The starting design was a 63-residue helical minibinder, modelled against L-carnitine dehydrogenase from Rhodobacterales. All structures and binding outcomes described here were computed, not measured.

Target sequence: MFERDWVCTDLQTVPKEWIDYNDHMNMAYYVMVFDTGLDEILDRKLGAGQSYTEASGQGPFVVQNHVHYIGELVEGDQFYCQYLLLAGDAKRVHIAGEMHKQSDGGLVCVMEQVLINVDHATRRSTPYPQDIQERIKELVAAHAEIPRPTQLGCSIGLHRQ

Starting binder sequence: SEEKEFIKKLKEELKENKYIEDLKEFAREHGFYLKSKALVEIVNLYKNGEDIEEVVKKHIEKR

The two are predicted to dock like this:
């Protein structure tokens, strides 16, 4: 049974190596951080992460990734990620992630992804085992009433407020 | 009280584990719930050597 709350990563710190010539965190590291945290969450909550892949030869491929960069992070800033499972079916999950700056709680980045389970031997999508499908349903249900980031579903473009 | 005893146990757990989802499970095992946002604040206070008792009391729920 899952709590009706975001799934959250540890508090992390921006190292100097992630800073670009504009003196803030390079956009690619936001994606790397989200991906790393997502792997942990898939493993811990669904049993669909690295341990699952090692045991089954199946694992997630990202088929869509949308990212909204809202605030900057600089060297030494602390931050964390949090995730919601928005929807799923037999072989896919739709996930939202938020990255927050610890000092003021400010939202700095939103991620929206679709993942699909793939059999590594055949390179074709395949349904998750039934127990994982059940955990996906349960986590989606636990997250159903949590307010979503407003950035979800937005097309790329020059939008008016 | 049950809350004061839990806070003592939580302080001991924080010495060894600051992972938010583990701390949620720890609380649940002791009959309590703390949401992610509260635990982030608690971990931050703990890392800074600050007292966590008031933040825990403010956010803790009995389960």
């Amino acid at each position: 049974m899952f709590e009706r709350d975001w799934v959250c990563t540890d508090l992390q710190t921006v190292p100097k190596e992630w800073i670009d010539y504009n003196d803030h965190m390079n956009m690619a590291y936001y994606v790397m951080v989200f991906d790393t945290g997502l792997d942990e969450i898939l493993d811990r909550k669904l049993g669909a992460g690295q341990s699952y892949t090692e045991a089954s030869g199946q694992g997630p491929f990202v088929v869509q990734n949308h990212v909204h960069y809202i605030g900057e992070l600089v060297e030494g800033d602390q931050f964390y990620c949090q995730y919601l499972l928005l929807a799923g079916d037999a072989k896919r999950v739709h996930i939202a992630g938020e990255m927050h700056k610890q000092s003021d709680g400010g939202l700095v980045c939103v991620m929206e992804q679709v993942l699909i389970n793939v059999d590594h031997a055949t390179r074709r999508s395949t349904p998750y085992p039934q127990d994982i499908q059940e955990r996906i349903k349960e986590l989606v249900a636990a997250h159903a009433e949590i307010p979503r980031p407003t950035q979800l579903g937005c097309s790329i473009g020059l939008h008016r407020q | 009280s049950e809350e004061k005893e839990f806070i003592k146990k939580l302080k001991e757990e924080l010495k060894e584990n600051k992972y938010i989802e583990d701390l949620k499970e720890f609380a649940r095992e002791h009959g309590f719930y703390l949401k992610s946002k509260a635990l982030v604040e608690i971990v931050n206070l703990y890392k800074n050597g600050e007292d966590i008792e008031e933040v825990v009391k403010k956010h803790i729920e009995k389960r």

The binder's second and third helices lay against a loop near the target's N terminus, with binder residues Ile20, Glu21, Lys24, Tyr33 and Ser36 meeting the target's stretch from Glu3 to Cys8. The binder's Tyr19, Glu21 and Asp22 reached target Glu40, Lys45 and Arg44, respectively, while its Val40 and Asn44 rested on target Tyr80 and Gln102. Each mutant was made from the running best and compared with it.

## Ile20Glu

With Ile20Glu, predicted affinity fell sharply. The isoleucine, in the binder's second helix, had rested against target Cys8, and the mutant could not be placed reliably. A carboxylate was probably costly to bury at this nonpolar contact.

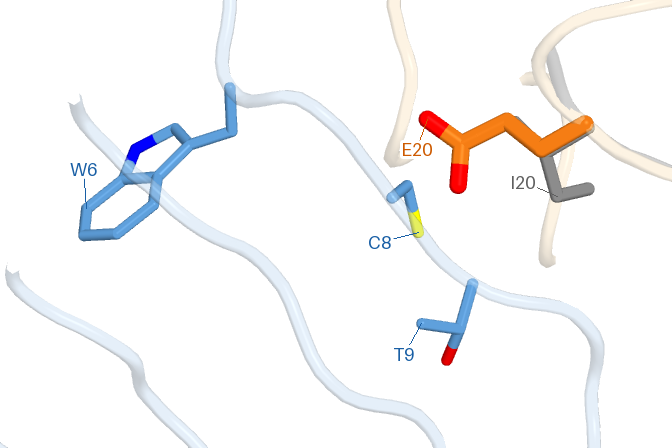
Ile20Glu laid onto the earlier pose, with the old side chain gray, the new one orange, and target Trp6, Cys8 and Thr9 blue. In every panel, a dashed line is a polar contact in that particular model; the text goes by what most predictions agree on, which may be fewer bonds.

## Asp22Phe

Asp22Phe was predicted to weaken binding. The aspartate, also in the second helix, had formed a salt bridge with target Arg44, which a neutral ring cannot do. That loss was the likely cause, though no dependable model of the complex emerged.

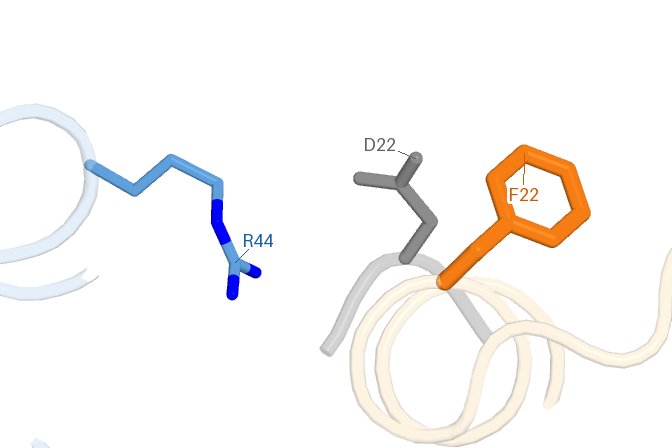
Asp22Phe beside target Arg44.

## Tyr33Lys + Asn44Asp

The modelled interface deteriorated badly with Tyr33Lys + Asn44Asp. From a binder loop, Tyr33 had leaned on target Glu3 and hydrogen-bonded to Asp5, while Asn44 in the third helix had touched target Gln102. Lysine might seem suited to that acidic patch, but it lacks the ring's flat packing surface. The mutant's position was uncertain, and the blame could not be divided between the mutations.

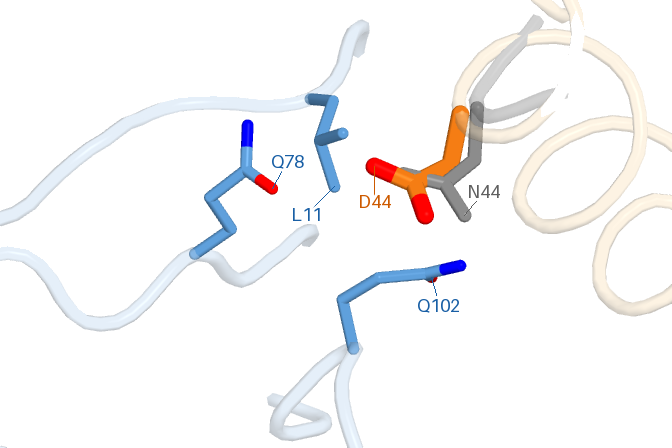
Asn44Asp with target Leu11, Gln78 and Gln102.

## Glu21Asp

Predicted affinity fell with Glu21Asp. This second-helix glutamate had lain against target Val7 and Lys45, forming a salt bridge with the lysine and a hydrogen bond to the Cys8 backbone. No reliable pose was found, but since aspartate keeps the charge and is one methylene shorter, reach probably mattered.

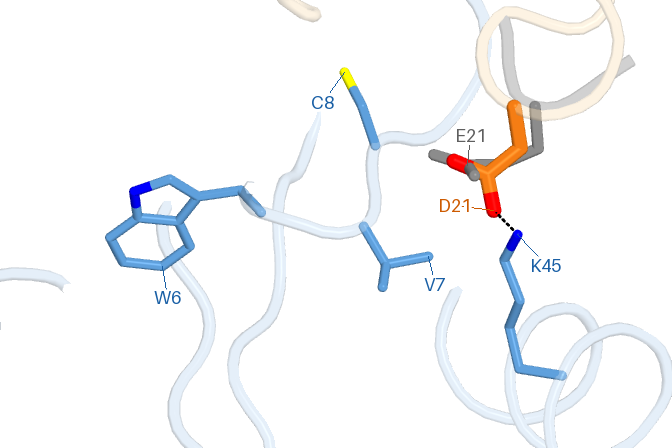
Glu21Asp among target Trp6, Val7, Cys8 and Lys45.

## Ser36His

Ser36His was predicted to weaken binding greatly. The serine, in the third helix, had sat against target Cys8 and hydrogen-bonded to Asp5 and the Trp6 backbone. An imidazole was probably too large for so close an approach, and the mutant found no convincing seat.

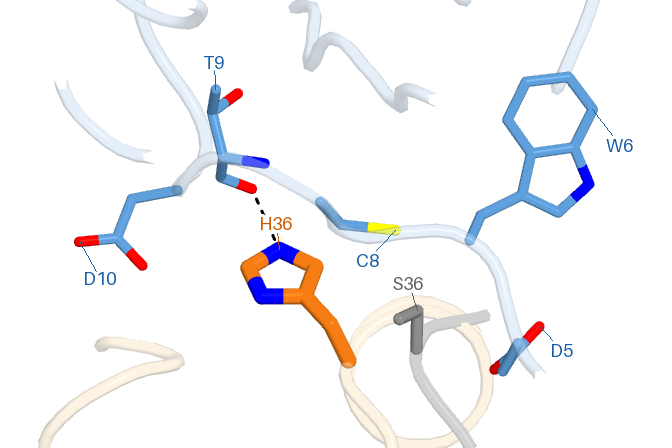
Ser36His by the target loop, including Asp5, Trp6 and Cys8.

## Asn44Ala

The modelled interface improved with Asn44Ala, which became the running best. Alanine touched target Gln102 just as asparagine had, so the contacts did not explain the gain. Alanine's preference for helices, or the lower cost of removing water from a methyl than from an amide, may have helped.

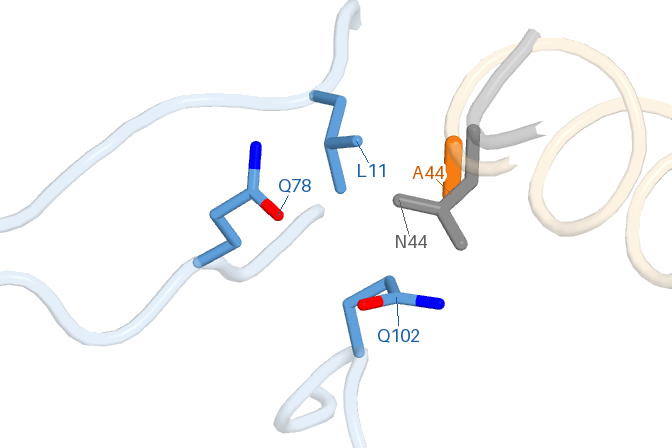
Asn44Ala with target Leu11, Gln78 and Gln102.

## Glu25Asp + Ser36Val

With Glu25Asp + Ser36Val, predicted affinity rose, and both mutations were carried forward alongside Ala44. Binder position 25, in the second helix, had no persistent target contact before or after. Valine gave up serine's side-chain hydrogen bonds, kept the backbone bond to target Asp5, and nestled against Asp5, Trp6 and Cys8.

Elsewhere, binder Ile20 gained contact with target Thr9 and binder Lys47 bonded to the target's Leu11 backbone, while binder Lys24 lost its salt bridge to target Asp5. Snug packing by valine was a plausible explanation, but neither mutation was tested alone.

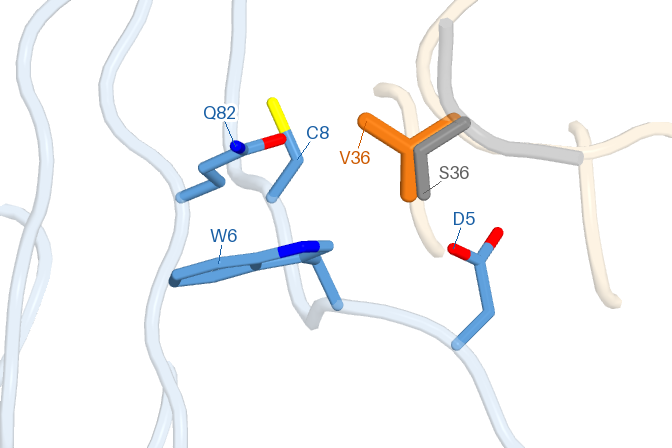
Ser36Val among target Asp5, Trp6, Cys8 and Gln82.

## Val36Phe

Val36Phe made predicted affinity fall steeply. Valine had fitted against target Asp5, Trp6 and Cys8, whereas phenylalanine left the binder without a trustworthy placement. Together with the histidine result, this suggested room for a compact side chain but not an aromatic ring.

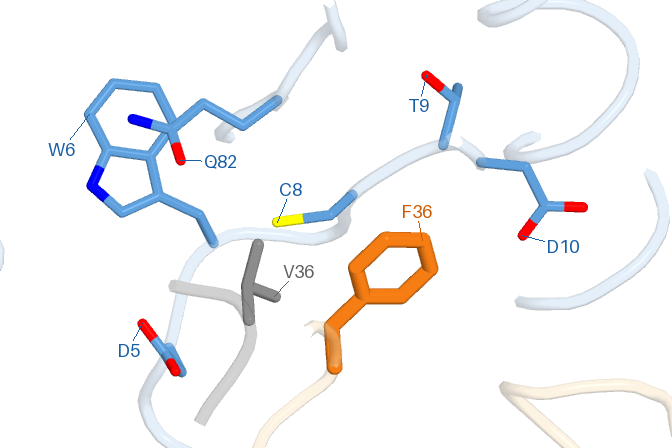
Val36Phe with nearby target residues, including Asp5, Trp6, Cys8 and Gln82.

## Tyr33Glu

Tyr33Glu caused the modelled interface to deteriorate severely. Tyrosine had covered target Glu3 and Asp5 and hydrogen-bonded to the latter; glutamate only grazed Glu3, probably repelled by the two acids. Binder Tyr19 and Ile20 also lost their packing against target Thr9, as did binder Val43 against target Leu11.

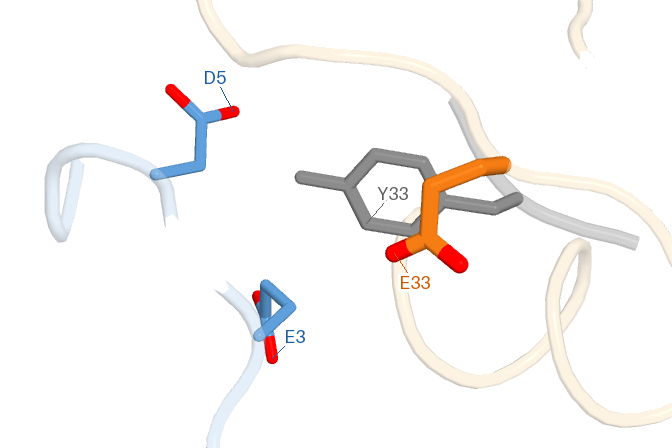
Tyr33Glu beside target Glu3 and Asp5.

## Ile20Tyr

Ile20Tyr was predicted to weaken binding substantially. Isoleucine had contacted target Cys8 and Thr9, with a hydrogen bond between its main chain and that of Thr9. The mutant's pose was unresolved, but a bulky ring could well have forced those backbones apart.

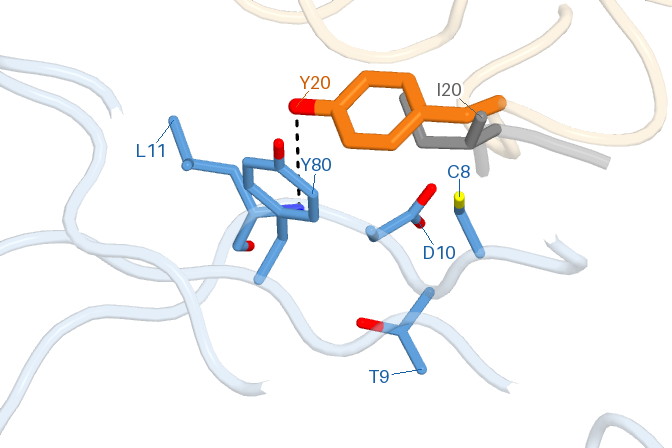
Ile20Tyr near target Cys8, Thr9, Asp10, Leu11 and Tyr80.

## Ile20Thr + Asp22Glu

Predicted affinity fell a long way with Ile20Thr + Asp22Glu. Threonine still touched target Cys8 but traded the Thr9 contacts for hydrogen bonds to Asp10, and glutamate preserved the salt bridge to target Arg44. Binder Val40 replaced Val43 against target Leu11, and binder Tyr19 lost target Thr9 and Glu40. The new polar contacts may not have repaid the lost packing, although neither mutation's effect was isolated.

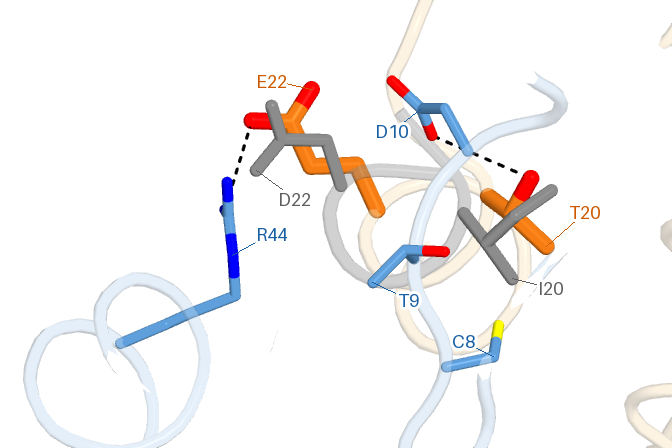
Ile20Thr + Asp22Glu with target Cys8, Thr9, Asp10 and Arg44.

## Glu21Val

With Glu21Val, the modelled interface deteriorated drastically. No credible pose remained, and valine's side chain could supply neither the salt bridge to target Lys45 nor the hydrogen bond to the Cys8 backbone. Read alongside the aspartate mutant, this pointed to a need for both length and a carboxylate.

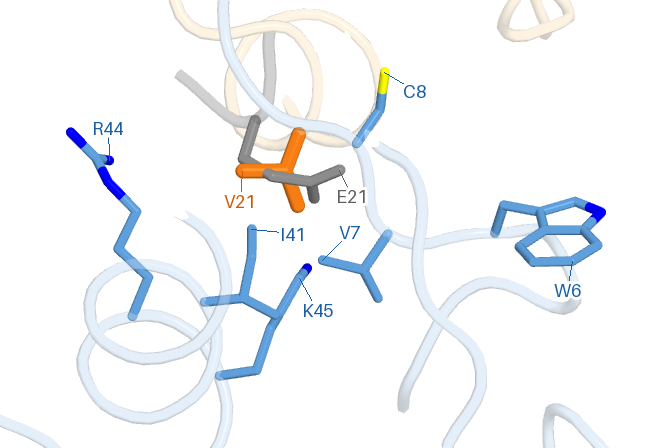
Glu21Val among target residues including Val7, Cys8, Arg44 and Lys45.

## Asp22Trp

Predicted affinity fell with Asp22Trp. The indole merely brushed target Arg44, apparently a poor substitute for the salt bridge. Binder Tyr19 and Ile20 also stopped packing against target Thr9, and binder Lys47 lost its bond to target Leu11.

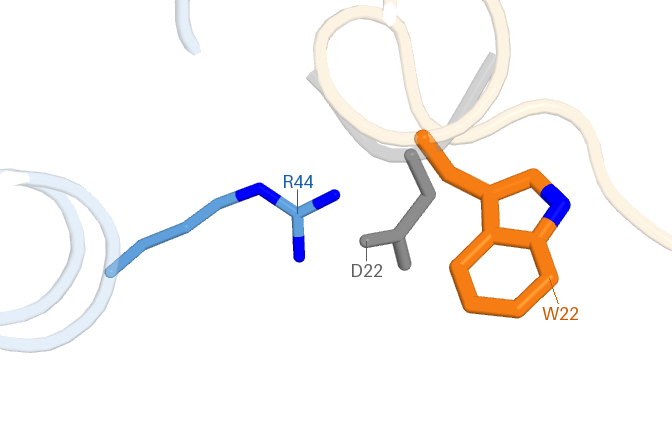
Asp22Trp beside target Arg44.

## Lys24Gln + Ala44Gly

Lys24Gln + Ala44Gly was predicted to weaken binding severely. The second-helix lysine had hydrogen-bonded to the target's Trp6 backbone, and the alanine had touched target Gln102. Glutamine removed a positive charge near an acidic stretch, while glycine removed a methyl and may have loosened the third helix. Either could have been responsible, and the mutant could not be positioned with confidence.

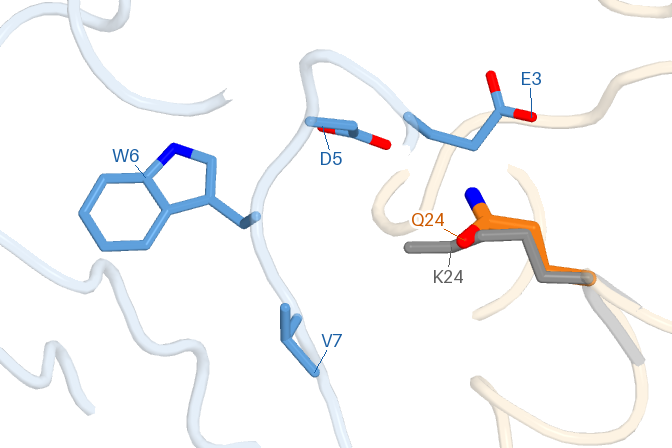
Lys24Gln laid onto the earlier pose, with target Glu3, Asp5, Trp6 and Val7.

## Lys24Pro

With Lys24Pro, predicted affinity fell heavily. Proline could not replace lysine's hydrogen bond to the target's Trp6 backbone and, lacking an amide hydrogen, may also have distorted the second helix. There was no reliable structure to distinguish these effects.

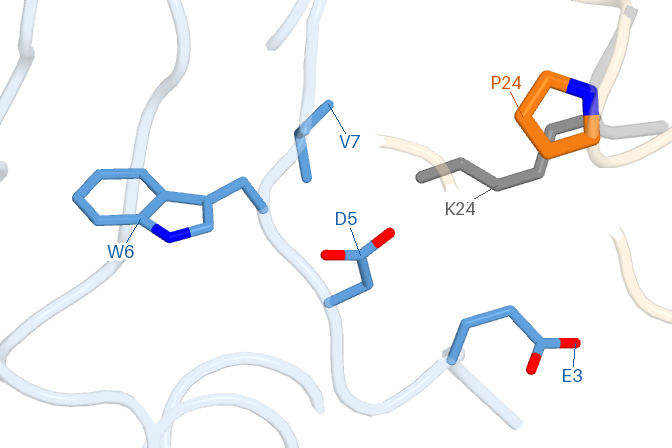
Lys24Pro overlaid on the earlier pose, near target Glu3, Asp5, Trp6 and Val7.

## Asp22Ser

The modelled interface deteriorated with Asp22Ser. Serine still reached target Arg44, but through a hydrogen bond instead of a salt bridge. Binder Ile20 gained a backbone bond to target Asp10, while binder Tyr19 lost target Thr9, Glu40 and Arg44. Large and small neutral replacements had now both fared worse, suggesting that the charge mattered.

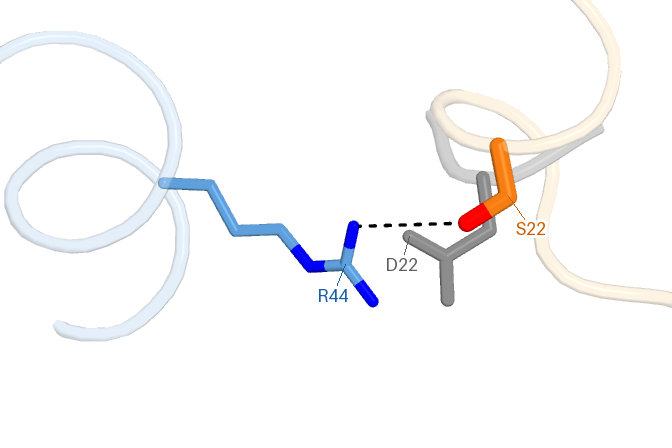
Asp22Ser beside target Arg44.

## Tyr19His

Tyr19His was predicted to strengthen binding and joined the running best. In this binder loop position, tyrosine had touched target Thr9 and Arg44 and hydrogen-bonded to Glu40; histidine instead lay against target Asp10 and hydrogen-bonded to it. The backbones of binder Ile20 and Glu21 gained bonds to target Asp10 and Arg44, respectively, and Glu21 also packed against that arginine, though binder Lys47 lost its bond to target Leu11. The smaller ring may have let this segment settle closer.

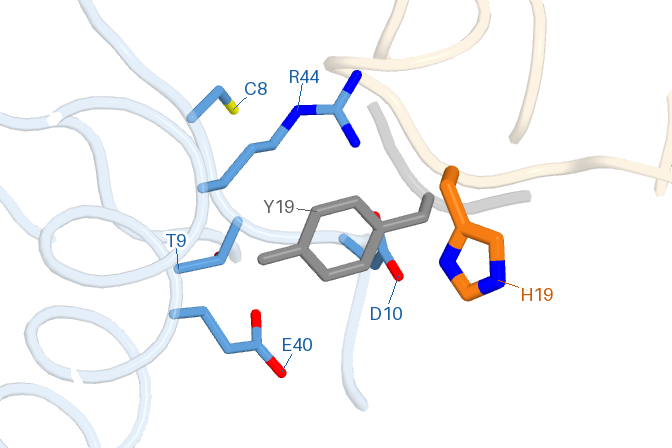
Tyr19His with target Cys8, Thr9, Asp10, Glu40 and Arg44.

## The resulting design

The best design overall carried Tyr19His + Glu25Asp + Ser36Val + Asn44Ala. Its predicted affinity was far above that of the start, and its interface was modelled with confidence.

Final binder sequence: SEEKEFIKKLKEELKENKHIEDLKDFAREHGFYLKVKALVEIVALYKNGEDIEEVVKKHIEKR

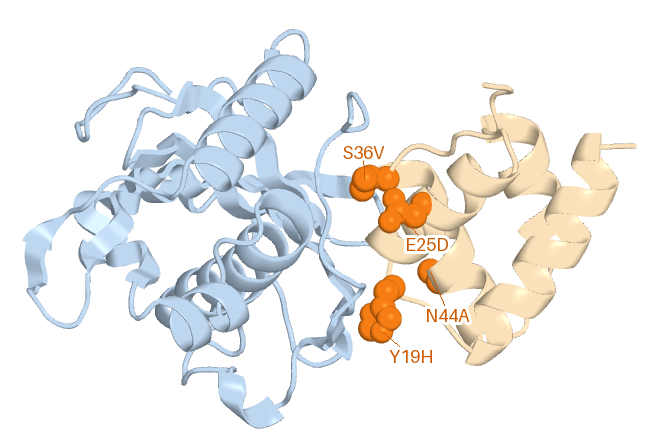
The whole final complex, with the target pale blue, the binder pale orange and the side chains that differ from the start as orange spheres.

The predictions favored a binder fitted closely to the target loop from Glu3 to Leu11. At the centre, the binder's aliphatic Ile20 and compact Val36 met target Cys8. Around them, rings able to hydrogen-bond suited the loop's acids: binder His19 at target Asp10, and binder Tyr33 at target Glu3 and Asp5. Binder Lys24 held the target's Trp6 backbone, and alanine was preferred to asparagine at binder position 44, against target Gln102.

Opposite the target's basic residues, the predictions favored acids: a full-length glutamate at binder position 21 for Lys45, and aspartate at 22 for Arg44. In the final model, binder Asp25 also paired with target Arg44, and binder Arg28 and Arg63 with target Glu3, though these bridges were not tested individually. The changes to avoid in the binder, by these predictions, were aromatic rings at 20 or 36, acids at 20 or 33, shorter side chains at 21, neutral ones at 22, and proline at 24.